Editing a minibinder against a bacterial deaminase

The target is a bacterial 2-iminobutanoate/2-iminopropanoate deaminase, possibly just one domain of it, and the binder is a miniprotein of 67 residues.

Target sequence: MKKVFGKAAVPLSMAVRAGDYVYVSGQVPVVDGKVVEGGIEAQTAAVLDHVTAVLETAGCTMSDVVKTFAILTSASDFEAFNKVYATYFPVEPPARTTVEAGLMAADIMVEIEAIAYKPIG

Starting binder: RPRGPSRANEAIYRRHFGPEFFRARSYDEAIAFARRRGLPYLVRRFRDLRARGIDLRQFVLPEEERR

Folding the sequences together gives this model.
């Protein structure tokens, strides 16, 4: 009972529902083909706005998110990342893993994937 | 009963936005605060939240009401 939401230029779906869970592909801070300006704060906001929009296509909201996995290219960005991230999960924030690792484009500083839980009946 | 921010998020808001942040009673007040502090991402965030109808008290619920 797998349902796919959204298409991408590479071999992935933007989201996949399997039963009561929705898996959101890692989102990157690209708008209109360009990495957003403004450093980690602007990039984190853009990524989480993308997560929000993808969840909406699957009938979910950010409050349905139970797990995030965040990749930062620099651990020194952790405080600024958390400042912005905190405004997206104010109540009962999901479980989270945060790691420092390289990403697939030079100007991208953050990527976030999410898992939502929302029973459909 | 609306639920306010988690304790961790409240600490982040207090550290980075300051105690005046928690005085807002409407999105217009929260946005005005964000502009005064030079926080453009927060201005944009609260405008989006207002447009989506999200309850501001998730961010600014008085501590004594968080039970």
């Amino acid at each position: 009972m797998k349902k796919v939401f959204g298409k991408a230029a590479v071999p992935l779906s933007m989201a996949v529902r399997a039963g009561d869970y929705v898996y959101v592909s890692g989102q990157v801070p690209v708008v209109d083909g360009k990495v957003v300006e403004g450093g980690i704060e602007a990039q984190t906001a853009a990524v989480l706005d993308h997560v929000t929009a993808v969840l909406e296509t699957a009938g979910c909201t950010m409050s349905d998110v139970v797990k995030t996995f965040a990749i930062l290219t620099s651990a020194s960005d952790f405080e600024a990342f958390n400042k912005v991230y905190a405004t997206y999960f104010p109540v009962e924030p999901p479980a989270r893993t945060t790691v420092e690792a390289g990403l697939m484009a030079a100007d991208i500083m953050v990527e976030i994937e999410a898992i939502a839980y929302k029973p459909i009946g | 009963r609306p639920r306010g921010p988690s304790r961790a998020n409240e600490a982040i808001y207090r550290r980075h936005f300051g105690p005046e942040f928690f005085r807002a009673r409407s999105y217009d007040e929260a946005i005005a605060f964000a502009r005064r502090r030079g926080l453009p991402y927060l201005v944009r965030r609260f405008r989006d939240l207002r447009a989506r109808g999200i309850d501001l008290r998730q961010f600014v619920l008085p501590e004594e009401e968080r039970r």

The site covers two helical stretches of the target, E41 to E56 and E79 to Y88, and the loop from F89 to P93. All structures and outcomes here are computed predictions, with no binding measurements behind them. Each step is compared with the working design, the best sequence up to that point.

1. Q: What comes of R3N, G4L and F17S? In the binder's opening loop, R3 touches target V91 and forms a salt bridge with E92, while G4 grazes target P90 and V91. F17, in helix 1, rests against target K83 and T87.

A: Predicted affinity falls sharply, and the starting design stays. The variant cannot be placed reliably on the target. Losing the charge pair, the flexible glycine or the aromatic ring could each contribute.

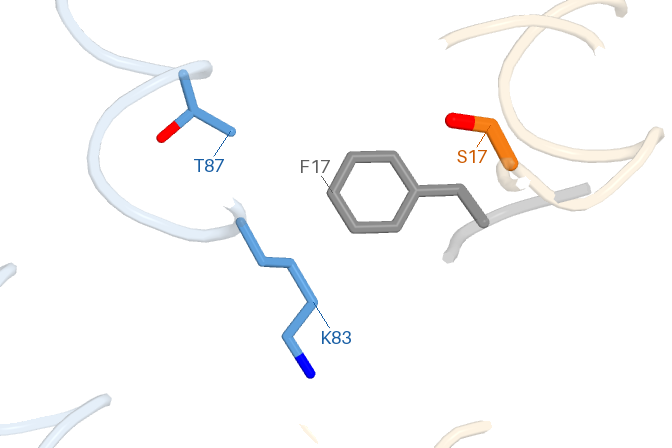
F17S overlaid on the earlier pose, with the old side chain gray, the new one orange, and target K83 and T87 blue. In every panel, a dashed line is a polar contact in that particular model; the text goes by what most predictions agree on, which may be fewer bonds.

2. Q: Binder Q58, in helix 5, lies against target P90 and V91. How does Q58Y fare?

A: Predicted affinity rises, and Y58 joins the working design. Tyrosine touches the same residues, but its broad ring probably covers the nonpolar proline and valine better than a flexible amide side chain does.

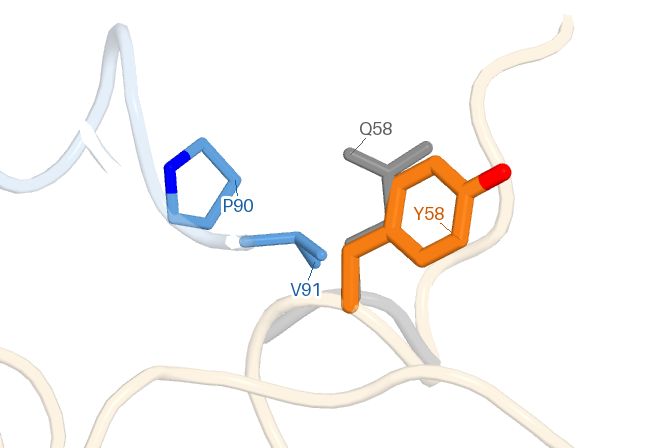
Q58Y beside target P90 and V91.

3. Q: What about N9M, Y41N and R45V? Binder N9, in helix 1, touches target A86 and hydrogen-bonds to the backbone of F89 and P90. In helix 4, Y41 bonds to the target's K83 backbone and contacts K83 and V84, while R45 bonds to the target's T87 backbone and contacts T87 and Y88.

A: Predicted affinity is much lower, so the edits are dropped. No dependable binding arrangement emerges. Several side chains that grip the target's backbone go at once, and the loss cannot be assigned to any one.

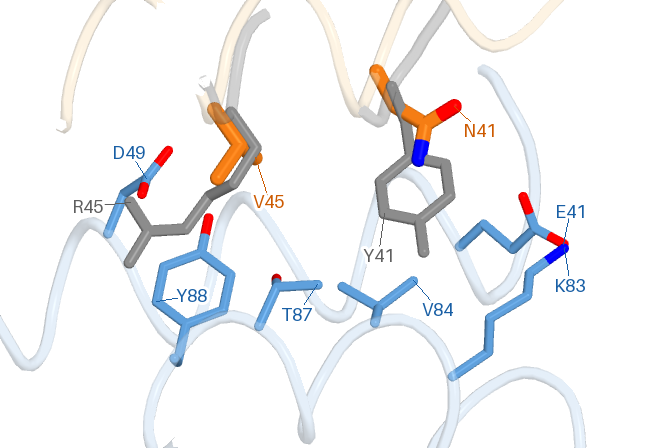
Y41N and R45V superimposed on the earlier pose, near target K83, V84, T87 and Y88.

4. Q: How do I12K, Y41M and Y58G do together? Binder I12, in helix 1, touches target A86; Y41 meets target K83 and V84; and Y58 covers target P90 and V91.

A: There is a large fall in predicted affinity, and nothing is kept. The binder's position becomes uncertain. Removing both rings plausibly costs packing, and the lysine may sit poorly near target K83.

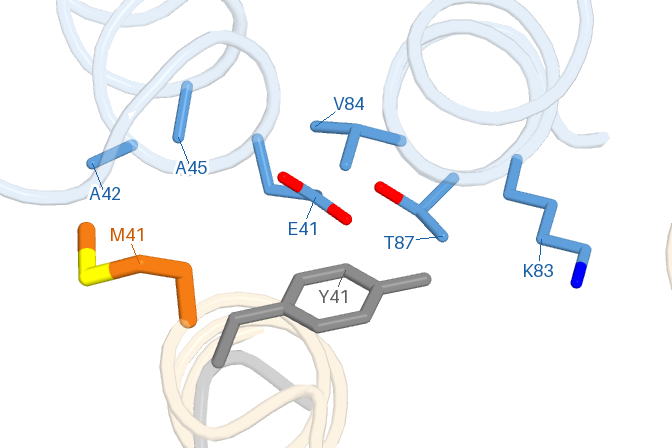
Y41M among target E41, A45, K83, V84 and T87.

5. Q: Binder N9 touches target A86 and bonds to the backbone of F89 and P90. What does N9A do alone?

A: Predicted affinity falls steeply, and the working design is unchanged. The model finds no convincing complex. Alanine's methyl group cannot make the amide's hydrogen bonds, which this particular version of the binder seems to rely on.

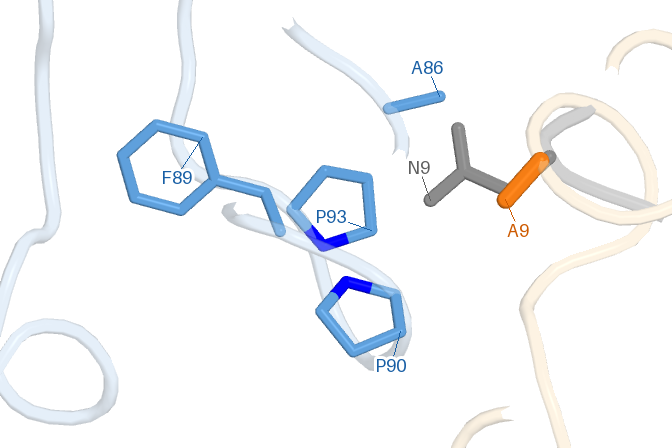
N9A near target A86, F89, P90 and P93.

6. Q: What follows from G4R, F17Y and Y58Q? Binder G4 brushes target P90 and V91, Y58 lies against both, and F17 contacts target K83 and T87.

A: Predicted affinity is lower, and the edits are set aside. Binder R4 still only skims the loop. Y17 keeps the old contacts and adds a hydrogen bond to the target's K83 backbone, and packing shifts around binder I12 and Y41. Q58 reaches target P90 but misses V91. Undoing step 2 is a likely cost, though the other edits may share in it.

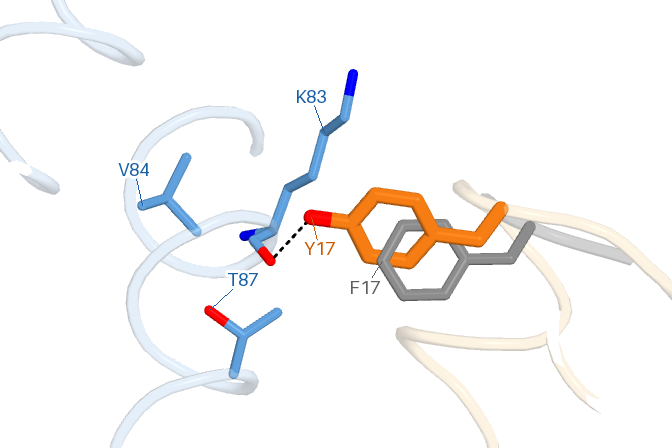
F17Y beside target K83, V84 and T87.

7. Q: Suppose the edits are G4M, I12K and H16W? Binder G4 grazes target P90 and V91, and I12 touches target A86. H16, in helix 1, lies against target E79 and K83 and hydrogen-bonds to E79.

A: The variant has far lower predicted affinity and is discarded. Its placement is too uncertain to read contacts from. A bulky tryptophan and a new positive charge may fit badly beside target K83.

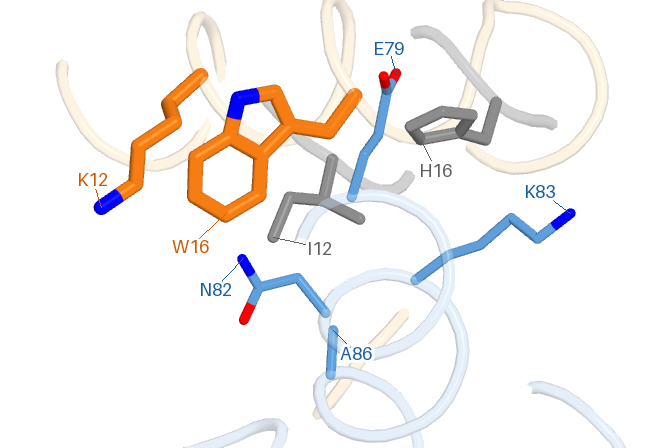
H16W and I12K overlaid on the earlier pose, with target E79, N82, K83 and A86.

8. Q: Binder F59, in helix 5, sits against target T87 and P90. What is the effect of F59L?

A: Predicted affinity falls a long way, so F59 stays. Leucine touches the same residues, while binder S6 loses its contact with target P93. These small changes hardly explain so large a fall; perhaps the flat ring fills the space better than a branched chain.

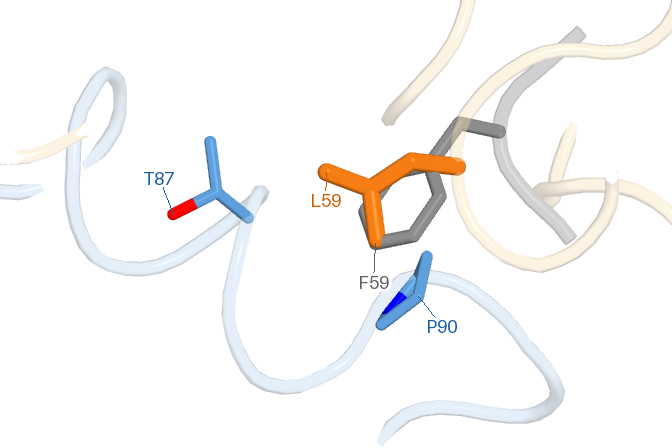
F59L next to target T87 and P90.

9. Q: Where do S26T, Y41W and E64S lead? Binder S26 and E64 are loop residues without lasting target contact. Y41 touches target K83 and V84 and bonds to the K83 backbone.

A: Predicted affinity is higher, and all three edits enter the working design. Binder W41 hydrogen-bonds to target E41 and lies across K83, V84 and T87. Meanwhile binder H16 loses its bond to target E79, and F17 its contact with target T87. The larger indole, with its NH donor, is a plausible source of the gain, but this step does not isolate it.

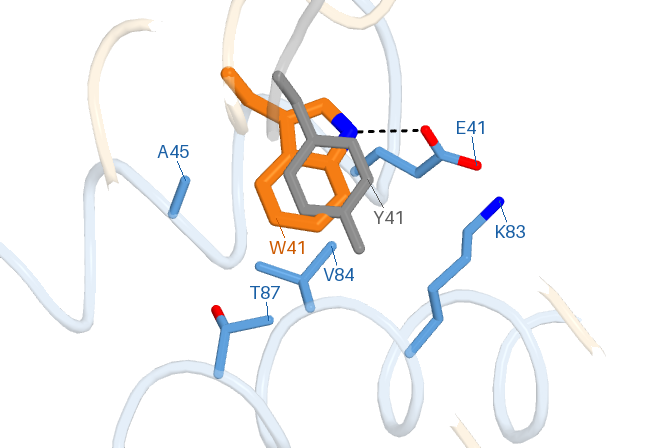
Y41W among target E41, A45, K83, V84 and T87.

10. Q: Binder N9 still touches target A86 and bonds to the F89 and P90 backbone. How does N9W compare?

A: Predicted affinity is far lower, and the edit is rejected. No trustworthy complex is predicted. Tryptophan is probably too large for this spot beside the target's loop.

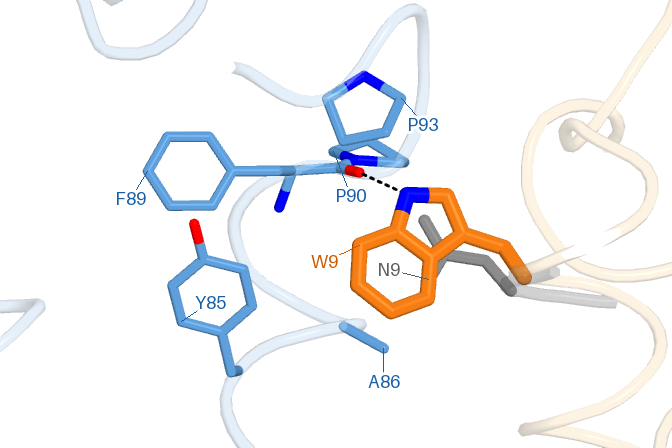
N9W near target Y85, A86, F89, P90 and P93.

11. Q: What happens with R1E, N9A and R37E? Binder R1, in the opening loop, and R37, in helix 3, make no regular target contact. N9 meets target A86 and bonds to the loop backbone.

A: Predicted affinity rises, and all three are carried forward. Binder A9 touches target P90, Y13 and F17 gain contact with target T87, and W41 settles against target E41. Binder D48 no longer sits close to the like-charged target D49. Since N9A alone does badly in step 5, its effect appears to depend on the two charge reversals, the step 9 edits, or both. The contacts do not reveal which.

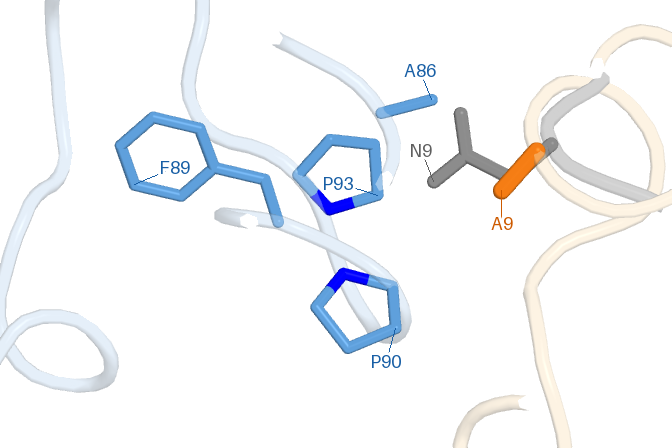
N9A with target A86, F89, P90 and P93.

12. Q: How does the binder take Y13F, W41E and R52K? Its Y13, in helix 1, touches target A86 and T87 and bonds to the A86 backbone. W41 spans both target helices, and R52, in helix 4, forms a salt bridge with target E56.

A: Predicted affinity falls heavily, and none is retained. The binder has no reliable placement. Glutamate removes a broad ring and brings negative charge near target E41, while phenylalanine lacks tyrosine's bonding hydroxyl. Either could matter, as could the lysine.

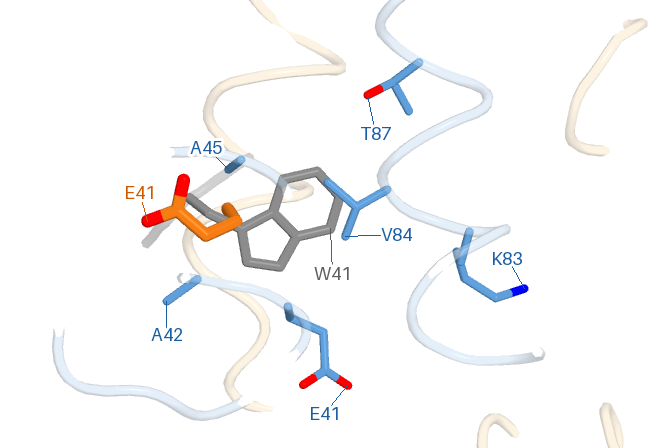
Binder edit W41E among target E41, A45, K83, V84 and T87.

13. Q: What do I12L, Y13A and R15M do in helix 1? Binder I12 contacts target N82 and A86, Y13 holds target A86 and T87, and R15 only brushes target E79.

A: Much lower predicted affinity leaves the working design as it is. The modelled complex is uncertain. Losing the ring and hydroxyl of Y13 seems the likeliest cause, although that edit is not tested alone.

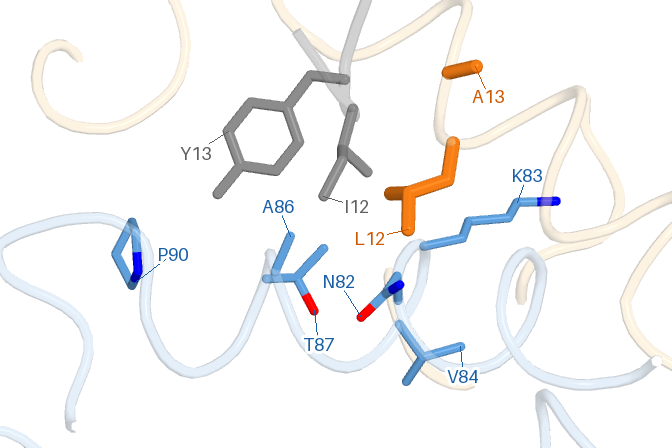
I12L and Y13A superimposed on the earlier pose, near target N82, A86 and T87.

14. Q: Binder I12 rests on target N82 and A86. What does I12Y bring?

A: Predicted affinity falls, and isoleucine stays. Y12 touches and hydrogen-bonds to target E79 and N82 but leaves A86, and binder H16 regains its bond to target E79. Surface hydrogen bonds compete with water, so they may not repay the lost nonpolar contact.

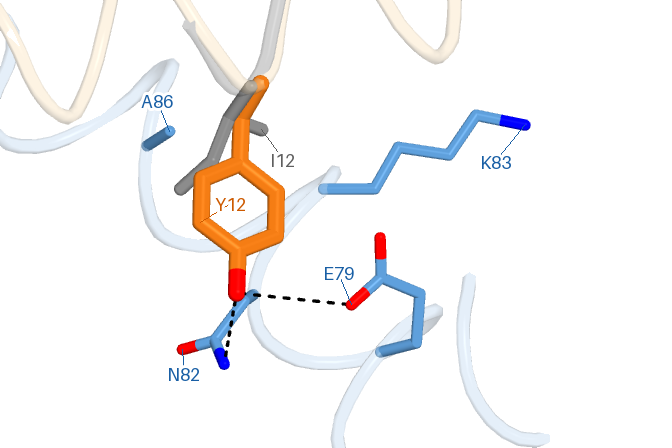
I12Y beside target E79, N82, K83 and A86.

15. Q: Binder T26 lies in a loop with no persistent target contact. What results from the reversal T26S?

A: Predicted affinity is about the same, and T26 remains. Serine likewise makes no lasting contact, although binder D48 again approaches target D49. This suggests that the gain in step 9 owes more to Y41W or E64S than to S26T.

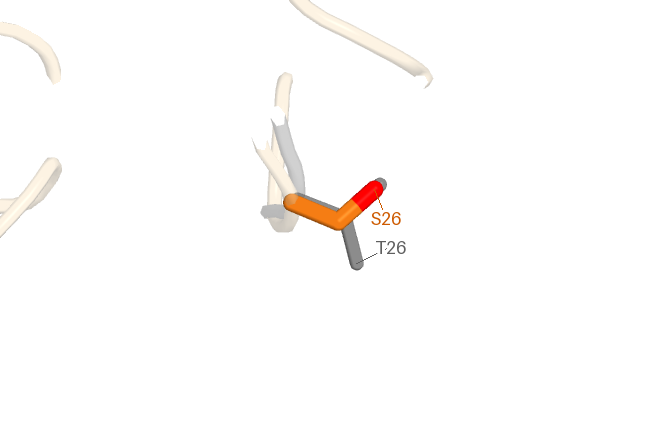
T26S, with no target residue near enough to be drawn.

16. Q: How do R3I, R52K and F59I play out? Binder R3 and R52 form salt bridges with target E92 and E56 respectively, and F59 contacts target T87 and P90.

A: Predicted affinity is lower, so the edits are dropped. K52 preserves its salt bridge, but I3 loses steady contact and I59 reaches only target P90. Binder P5 now touches that proline, while Y58 comes off it. The lost E92 pairing and thinner packing around the target's loop are both plausible causes.

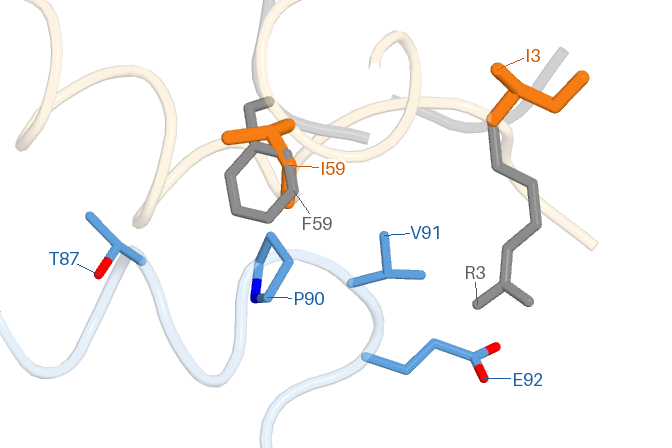
F59I and R3I with target T87, P90, V91 and E92.

17. Q: What of A9S, F17R and R52K? Binder A9 touches target P90, F17 lies against target K83 and T87, and R52 pairs with target E56.

A: Predicted affinity falls markedly, and the working design stands. The model cannot settle on a binding position. Arginine replacing a nonpolar ring beside the positive target K83 is a reasonable suspect, though the edits cannot be separated.

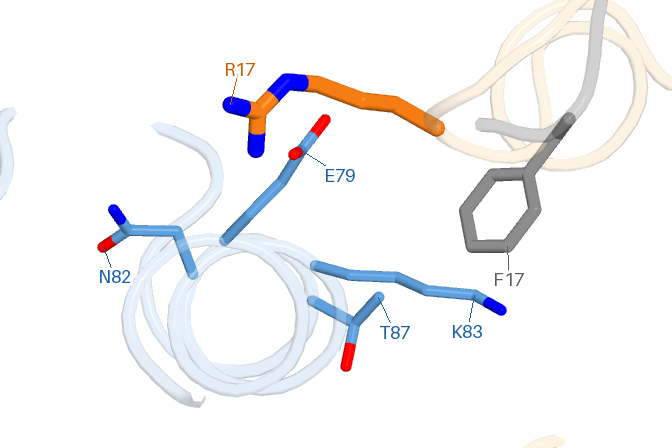
F17R overlaid on the earlier pose, near target E79, N82, K83 and T87.

18. Q: Binder I12 contacts target N82 and A86. How does I12V fare?

A: Predicted affinity is essentially unchanged, and I12 is kept. Valine touches target K83 and A86. Together with step 14, this suggests that a compact nonpolar contact with A86 matters more than reaching N82.

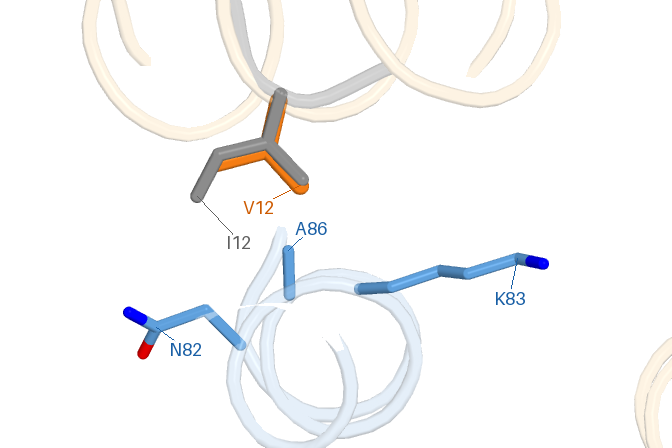
I12V beside target N82, K83 and A86.

The best design is the one from step 11, with far higher predicted affinity than the start. It carries R1E, N9A, S26T, R37E, Y41W, Q58Y and E64S.

Final binder: EPRGPSRAAEAIYRRHFGPEFFRARTYDEAIAFARREGLPWLVRRFRDLRARGIDLRYFVLPESERR

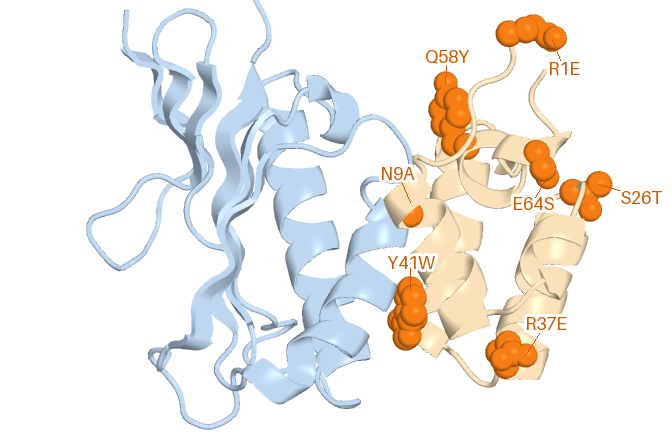
The whole final complex, with the target pale blue, the binder pale orange and the side chains that differ from the start as orange spheres.

Against this target, the predictions favor aromatic cover from target K83 to V91. The clearest evidence is at binder 58, where tyrosine beats glutamine over target P90 and V91, and at 59, where phenylalanine far outdoes leucine against target T87 and P90. Support for binder W41 across the two helices, and for Y13 and F17 around target T87, comes from combined edits.

Binder position 12 suits isoleucine or valine against target A86. Position 9 appears to need a small residue, with alanine acceptable only in some sequence contexts. The best model also keeps hydrogen bonds from binder S6, Y13 and R45 to the target's backbone, and salt bridges from binder R3 and R52 to target E92 and E56, though none is tested alone.

The predictions argue against stripping out the interface rings, adding bulk at position 9, or trading nonpolar contact at 12 for hydrogen bonds. Less directly, they disfavor like charges beside target E41 and K83.